Biochemist: The target is the Thoeris anti-defense 2-like domain-containing protein from Caeruleovirus.

Target sequence: MGMNCHYYDNVLPLLEEGKKFRRESWHKDVFLYYIPGHELSAALKYGYGEYIGEPRFEGTVVMRTALNTLCMGYQPSDRDRDANDWTLVE

Starting minibinder sequence: SLKMRKKKYIIKRNNEIIDALVKKVEAWEKKNGKLLAPSKATEFNDKGNELKSYLGEEGPGWSEAEIEAGLDEFEKIMSDLLDSLLQ

Co-folded model of the target and the binder:
């Protein structure tokens, strides 16, 4: 049995460090990870940032779903926020 | 403890149920030569996570019969949702 984190607020800083987490109750192939905003800057279209100033992407939490899609912009439900079964994914 | 064993059982059954539905999606994708639309995949995933979280949190406190009824309902809800999404 690995250590579980209680509360999503304790998990988020670890996601921001590059760790992956999921709830133990989720399907085994589902997990969260974090994309820092600077890694998203390659998605700027030509001239976008330079032309209108220097906007920056915020980082985002991404969920890999059981259907092998990536759902951008994960936000915890109240149940997820209070959960005590957040588990590190190796 | 009994609650921990029930929780592990519920998680195992939830995985089995979702694994079977994922295989159904994979078969549909192969047959149709296209992937399920991302918005539909998100809808399926979100509903599954909601119901699995509910079962995993509340189910360990139920009787075995109630757990089986909850798992049967979970399977039906997710199967019906998936059938709708594959229309």
């Amino acid at each position: 049995m690995g250590m579980n984190c209680h509360y999503y607020d304790n998990v988020l800083p670890l996601l921001e460090e590059g760790k992956k987490f999921r709830r133990e109750s989720w399907h085994k192939d589902v997990f969260l990870y974090y994309i820092p905003g600077h890694e998203l800057s390659a998605a700027l279209k030509y001239g976008y940032g330079e032309y209108i100033g220097e906007p920056r992407f915020e980082g985002t939490v991404v969920m890999r779903t059981a259907l092998n899609t990536l759902c951008m912009g994960y936000q915890p439900s109240d149940r997820d926020r209070d959960a005590n079964d957040w588990t590190l994914v190796e | 403890s009994l609650k921990m064993r029930k929780k592990k059982y519920i998680i195992k059954r939830n995985n089995e149920i979702i694994d079977a539905l994922v295989k159904k999606v994979e078969a549909w994708e192969k047959k149709n030569g296209k992937l399920l639309a991302p918005s539909k995949a998100t809808e399926f995933n979100d509903k599954g996570n909601e119901l699995k979280s509910y079962l995993g949190e509340e189910g360990p406190g139920w009787s075995e019969a109630e757990i089986e009824a909850g798992l049967d309902e979970f399977e039906k809800i997710m199967s019906d949702l998936l059938d709708s999404l594959l229309q």

Structural biologist: All the structures and outcomes here are computed predictions, with no experimental check behind them.

Biochemist: Does N15H+D19L make the starting design a better or a worse binder?

Structural biologist: A far worse one, by prediction. In the binder's first helix, N15 rests against target H27 and K28 and hydrogen bonds to the K28 backbone, while D19 hydrogen bonds to H27 and forms a salt bridge with K28. Leucine can make neither of aspartate's bonds, which may explain the drop, but the candidate has no reliable bound pose to inspect.

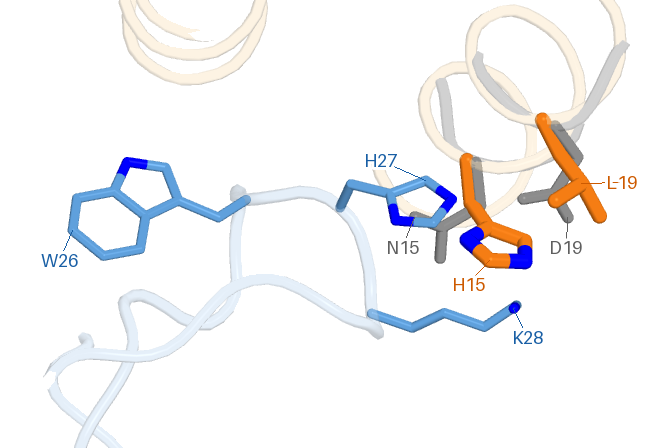
N15H+D19L laid onto the earlier pose near target W26, H27 and K28, with old side chains gray, new ones orange and target residues blue. The close-ups each come from a single predicted structure, whose polar contacts are dashed; the description keeps to bonds found in a majority of the models.

Biochemist: Does A41W+Y54E compromise binding relative to the parent sequence, our best so far?

Structural biologist: Yes, predicted binding suffers badly. In the binder's second helix, A41 sits against target L67 and T69, while Y54 only grazes target R79. Tryptophan may be too bulky for alanine's place, though the candidate's placement is uncertain and either swap could be responsible.

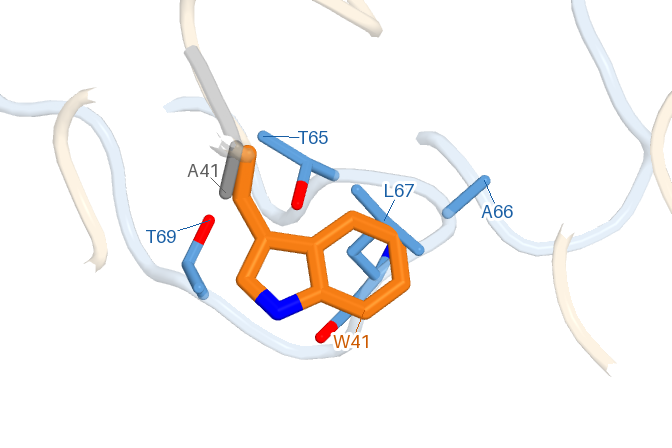
A41W laid onto the earlier pose, beside target T65, A66, L67 and T69.

Biochemist: Can you tell me whether D19S+F44M improves or worsens binding?

Structural biologist: It is predicted to worsen it greatly, and no dependable complex emerges. Serine lacks the charge that binder D19 offers target K28, and flexible methionine replaces the F44 ring that lies against target L67. Either loss could matter.

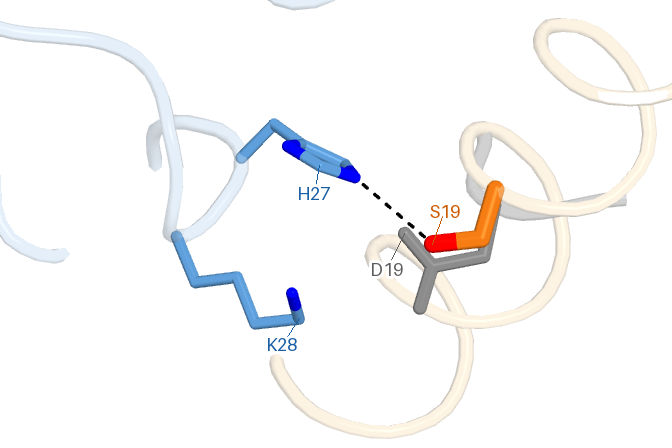
D19S shown with target H27 and K28.

Biochemist: What consequence does K8R+W28F have for binding?

Structural biologist: Essentially none; predicted binding stays about the same. Neither of these first-helix binder positions touches the target consistently, before or after, and the swaps preserve a positive charge and an aromatic ring. The starting design remains the parent sequence.

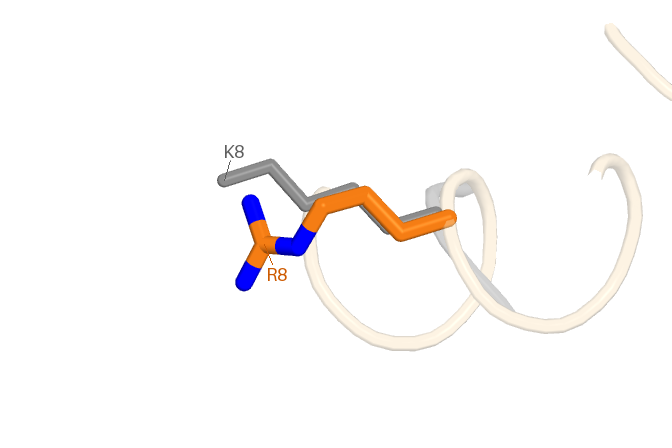
K8R, with no target residue near enough to draw.

Biochemist: Would D19L+L36V give a better or a worse binder?

Structural biologist: A much worse one is predicted, with no settled pose. Binder L36, in a loop, only brushes target L67, whereas D19 bonds to target H27 and K28. Every candidate lacking this aspartate so far fares badly, which suggests it matters, though it never changes alone.

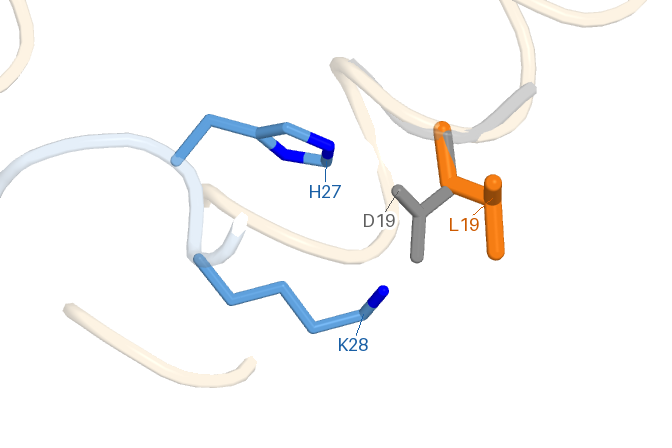
D19L shown with target H27 and K28.

Biochemist: Does N15K+Y54W compromise binding?

Structural biologist: Yes, the prediction is weaker binding. Lysine at binder position 15 might give up the hydrogen bond to the target K28 backbone and bring two positive charges together. Tryptophan adds bulk at the fringe, near target R79. Without a trustworthy pose, any explanation is tentative.

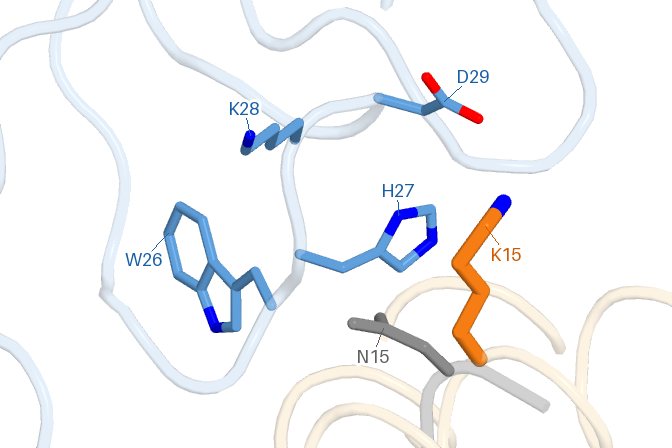
N15K shown with target W26, H27, K28 and D29.

Biochemist: Does N49K+Y54R improve or worsen binding?

Structural biologist: It worsens predicted binding and leaves the docking unclear. Binder N49, in the second helix, lies against target W26, and Y54 is near target R79. Both swaps add positive charge, so repulsion from that arginine is plausible, as is a poorer fit against the tryptophan.

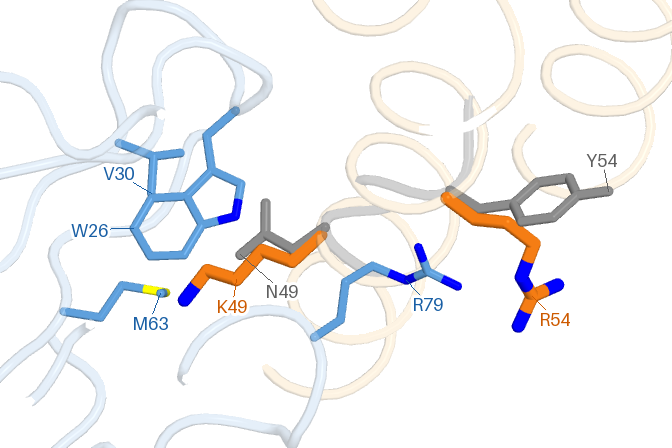
N49K+Y54R laid onto the earlier pose, near target W26, V30, M63 and R79.

Biochemist: What does N45Q+G56V do to binding?

Structural biologist: Predicted binding becomes stronger. On the binder's second helix, N45 touches only target T65. Glutamine, one carbon longer, also reaches target V30 and M63 and hydrogen bonds to the A66 backbone. Valine at 56 meets target S25, where glycine has no lasting contact. Elsewhere, binder K7 gains a salt bridge to target E24 and binder P38 meets target T69, while binder I11 leaves S25. The added reach probably helps, though the credit is shared. Both swaps enter the parent sequence.

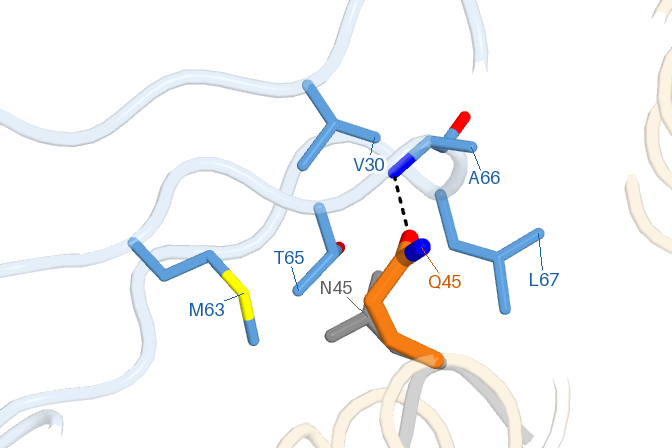
N45Q shown with target V30, M63, T65, A66 and L67.

Biochemist: Is the binder better or worse with A27E+T42D?

Structural biologist: Worse, by prediction. Binder position 27 has no stable target contact either way. Position 42 touches target C71 as threonine or aspartate, but binder P38 loses target T69. A carboxylate may be poorly suited to packing against cysteine, though the contacts explain little here.

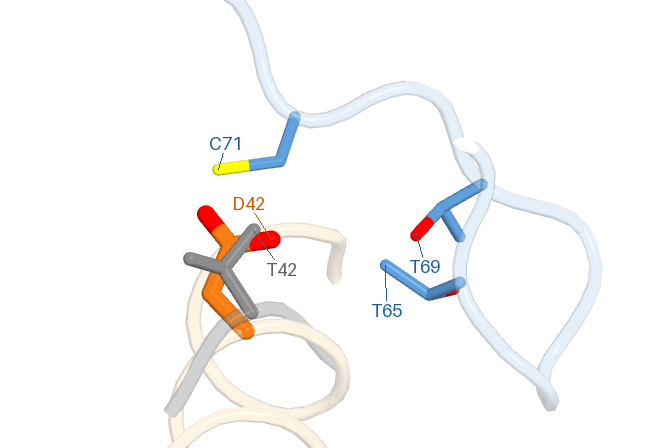
T42D shown with target T65, T69 and C71.

Biochemist: Does I18S+D46Y compromise binding relative to the parent sequence?

Structural biologist: No, it is a large predicted improvement. Binder D46, in the second helix, hardly reaches target M63. Tyrosine lies against target M63, C71 and Y74 and hydrogen bonds to the Q75 backbone. A ring with a polar tip seems well matched to this largely nonpolar patch. In the first helix, serine at 18 keeps isoleucine's contact with target H27, although binder N15 loses its own. The contacts point toward tyrosine as the likelier cause, and both swaps carry forward.

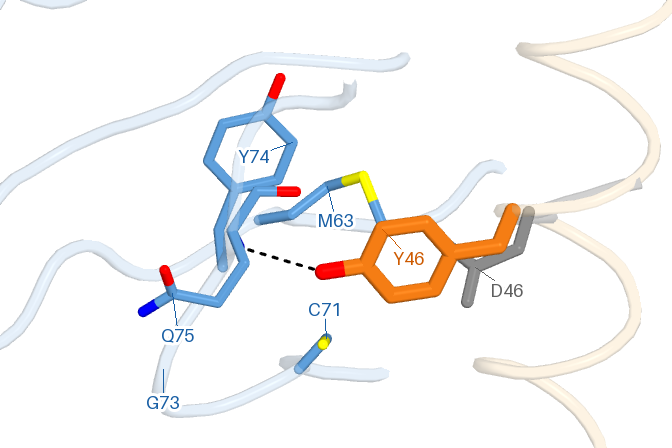
D46Y shown with target M63, C71, G73, Y74 and Q75.

Biochemist: Can you tell me whether Q45N+Y46D improves or worsens binding?

Structural biologist: It sharply worsens predicted binding. Both binder positions return to their starting residues. Asparagine retains target T65 and the A66 backbone bond but misses V30 and M63, and aspartate holds none of tyrosine's contacts. Binder P38 and A41 also lose target T69, and binder T42 loses target C71, suggesting that the larger pair helps seat this whole stretch of helix.

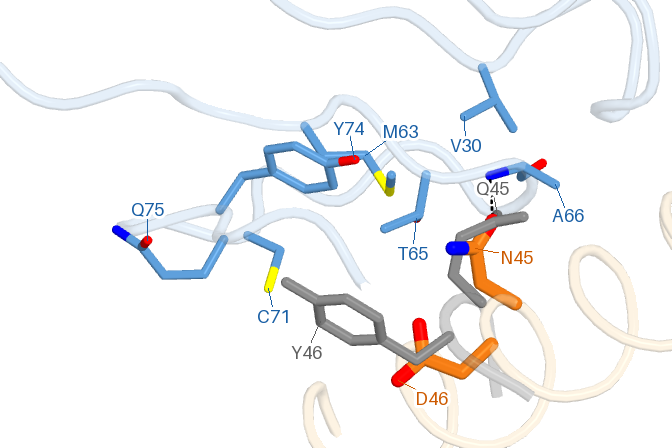
Q45N+Y46D shown with target V30, M63, T65, A66, C71, Y74 and Q75.

Biochemist: What consequence does I11R+S18A have?

Structural biologist: Binding is expected to weaken. Binder I11 rests on target E24, while arginine scarcely touches it despite the opposite charge, and the salt bridge from binder K7 to E24 disappears. Alanine at 18 still meets target H27. The losses around E24 look the likelier cause, and they show that adding a complementary charge does not guarantee a salt bridge.

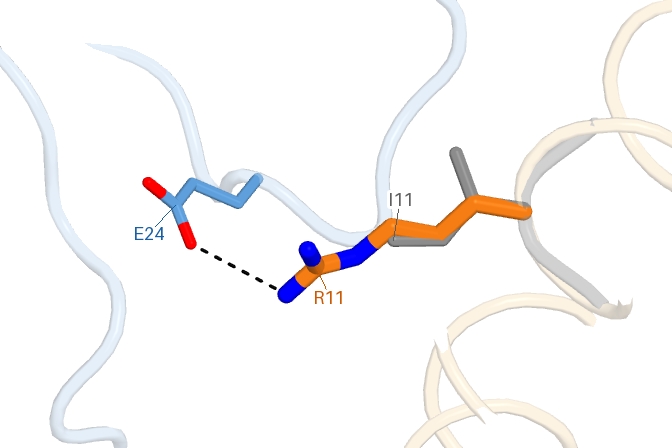
I11R shown with target E24.

Biochemist: Does K52S+V56T make a better or a worse binder?

Structural biologist: A better one, in the prediction. In the parent sequence, K52 on the second helix only skims target S25 and H27, whereas serine hydrogen bonds to the S25 backbone. Threonine, shaped much like valine, keeps position 56 against S25, and binder N15 regains target H27. Small polar side chains appear to suit this target loop. The parent sequence takes both swaps.

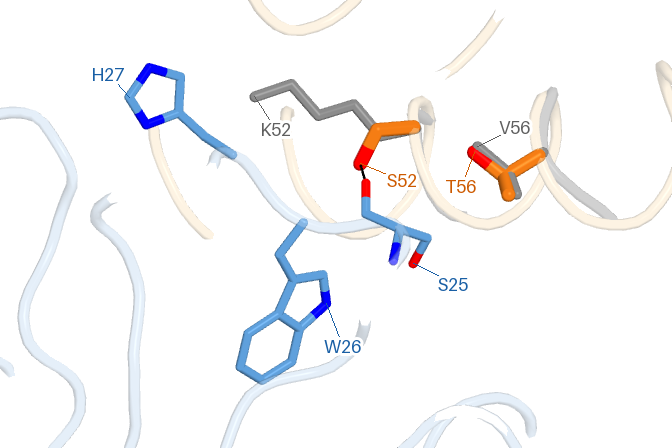
K52S+V56T shown with target S25, W26 and H27.

Biochemist: Does D19R+V25K compromise binding?

Structural biologist: Yes, modelled binding is weaker. Arginine at binder position 19 loses the bonds to target H27 and K28 and puts a positive charge beside that lysine. The binder's new K25 still touches target L67 and adds a hydrogen bond to its backbone, but binder V22 loses contact with L67. The charge reversal plausibly outweighs the new bond.

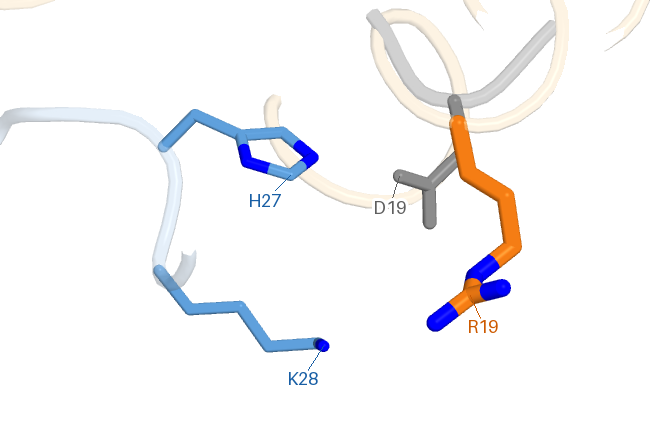
D19R shown with target H27 and K28.

Biochemist: Does Y46D+S53E improve or worsen binding?

Structural biologist: It is predicted to worsen it. Binder S53 hydrogen bonds to target R23 and S25. Glutamate instead forms salt bridges with target R23 and R79, but sits near the negative D80, and binder E57 stops packing against R79. Meanwhile, aspartate at 46 keeps only a faint touch on target M63. The new salt bridges apparently cannot make up for the missing tyrosine.

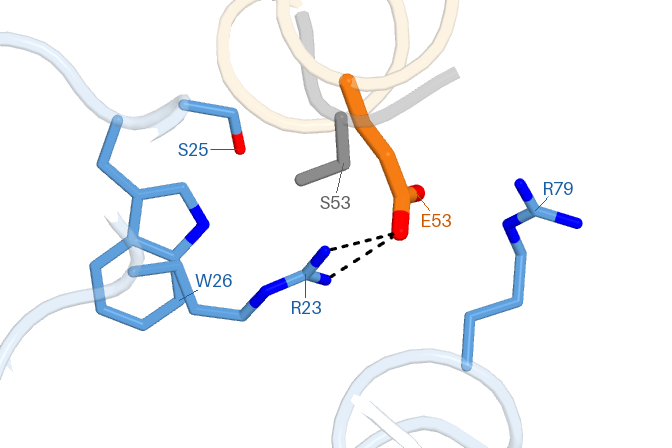
S53E shown with target R23, S25, W26 and R79.

Biochemist: How does Q45D+N49L affect binding?

Structural biologist: Predicted binding becomes far weaker, with no credible pose. Aspartate is shorter than binder Q45 and would bring a charge toward the nonpolar target V30 and M63. Leucine replaces an amide beside target W26. Either could spoil the fit.

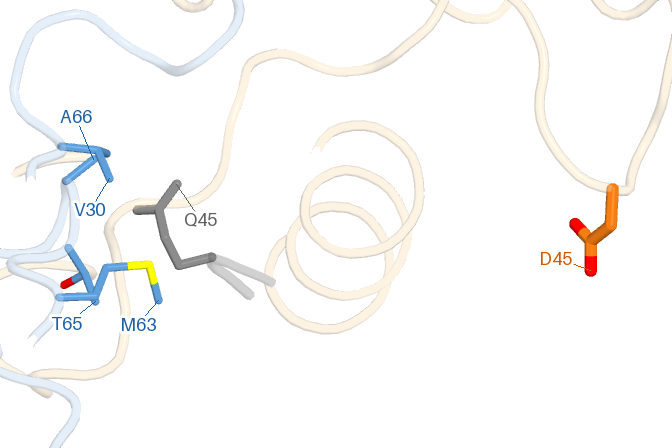
Q45D laid onto the earlier pose, near target V30, M63, T65 and A66.

Biochemist: Would you expect a better or a worse binder from V22L+Q45R?

Structural biologist: A far worse one is predicted, and its position on the target is unresolved. Binder V22 fits against target A66 and L67, where leucine adds bulk. Arginine is longer than Q45 and charged, so it may fit poorly by target V30, M63 and T65. The two effects cannot be separated.

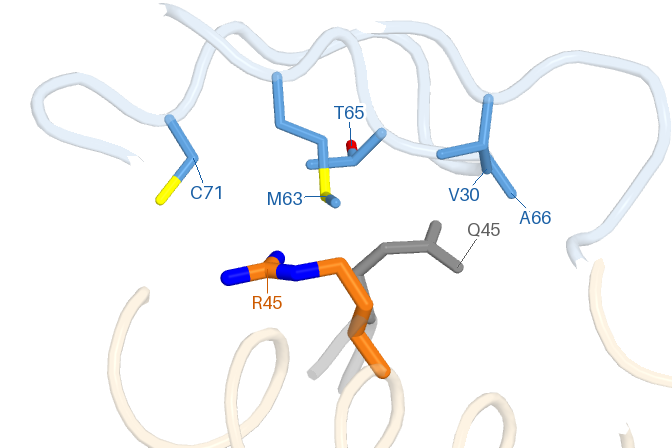
Q45R shown with target V30, M63, T65, A66 and C71.

Biochemist: Which sequence comes out best overall?

Structural biologist: The one carrying I18S+N45Q+D46Y+K52S+G56T, with position 56 passing through valine on the way. It is predicted to bind far better than the start, and its interface is modelled with confidence.

Final sequence: SLKMRKKKYIIKRNNEISDALVKKVEAWEKKNGKLLAPSKATEFQYKGNELSSYLTEEGPGWSEAEIEAGLDEFEKIMSDLLDSLLQ

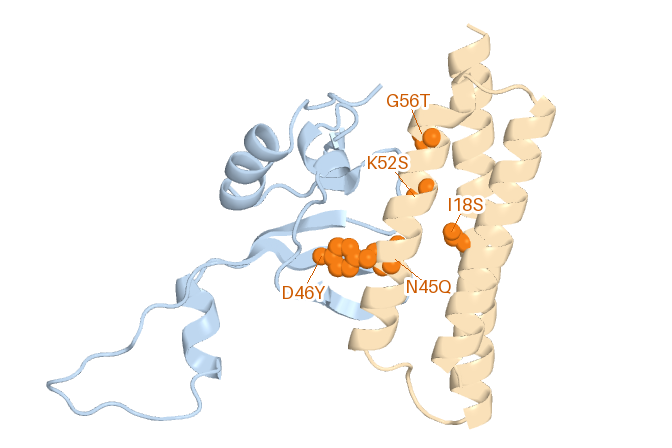
The whole final complex, with the target pale blue, the binder pale orange and side chains that differ from the start as orange spheres.

Biochemist: What does this target want from a binder?

Structural biologist: The predictions favor two helices with complementary jobs, though paired swaps make each single-position preference an inference. On the binder's second helix, they favor neutral glutamine at 45, reaching target V30, M63, T65 and the A66 backbone, and tyrosine at 46, covering target M63, C71 and Y74. Binder N49 lies against target W26, small hydroxyl-bearing residues at 52, 53 and 56 meet target S25, and binder E57 pairs with target R23 and R79.

On the first helix, they favor asparagine at 15 and aspartate at 19 facing target H27 and K28, with binder K7 and I11 at target E24. Nonpolar binder residues V22, V25, A41 and F44 surround target L67 from both helices.

The predictions argue against removing or reversing the binder's charge at 19, shortening or charging 45, placing aspartate at 42 or 46, adding positive charge at 11, 15 or 49, and putting bulkier side chains around target L67.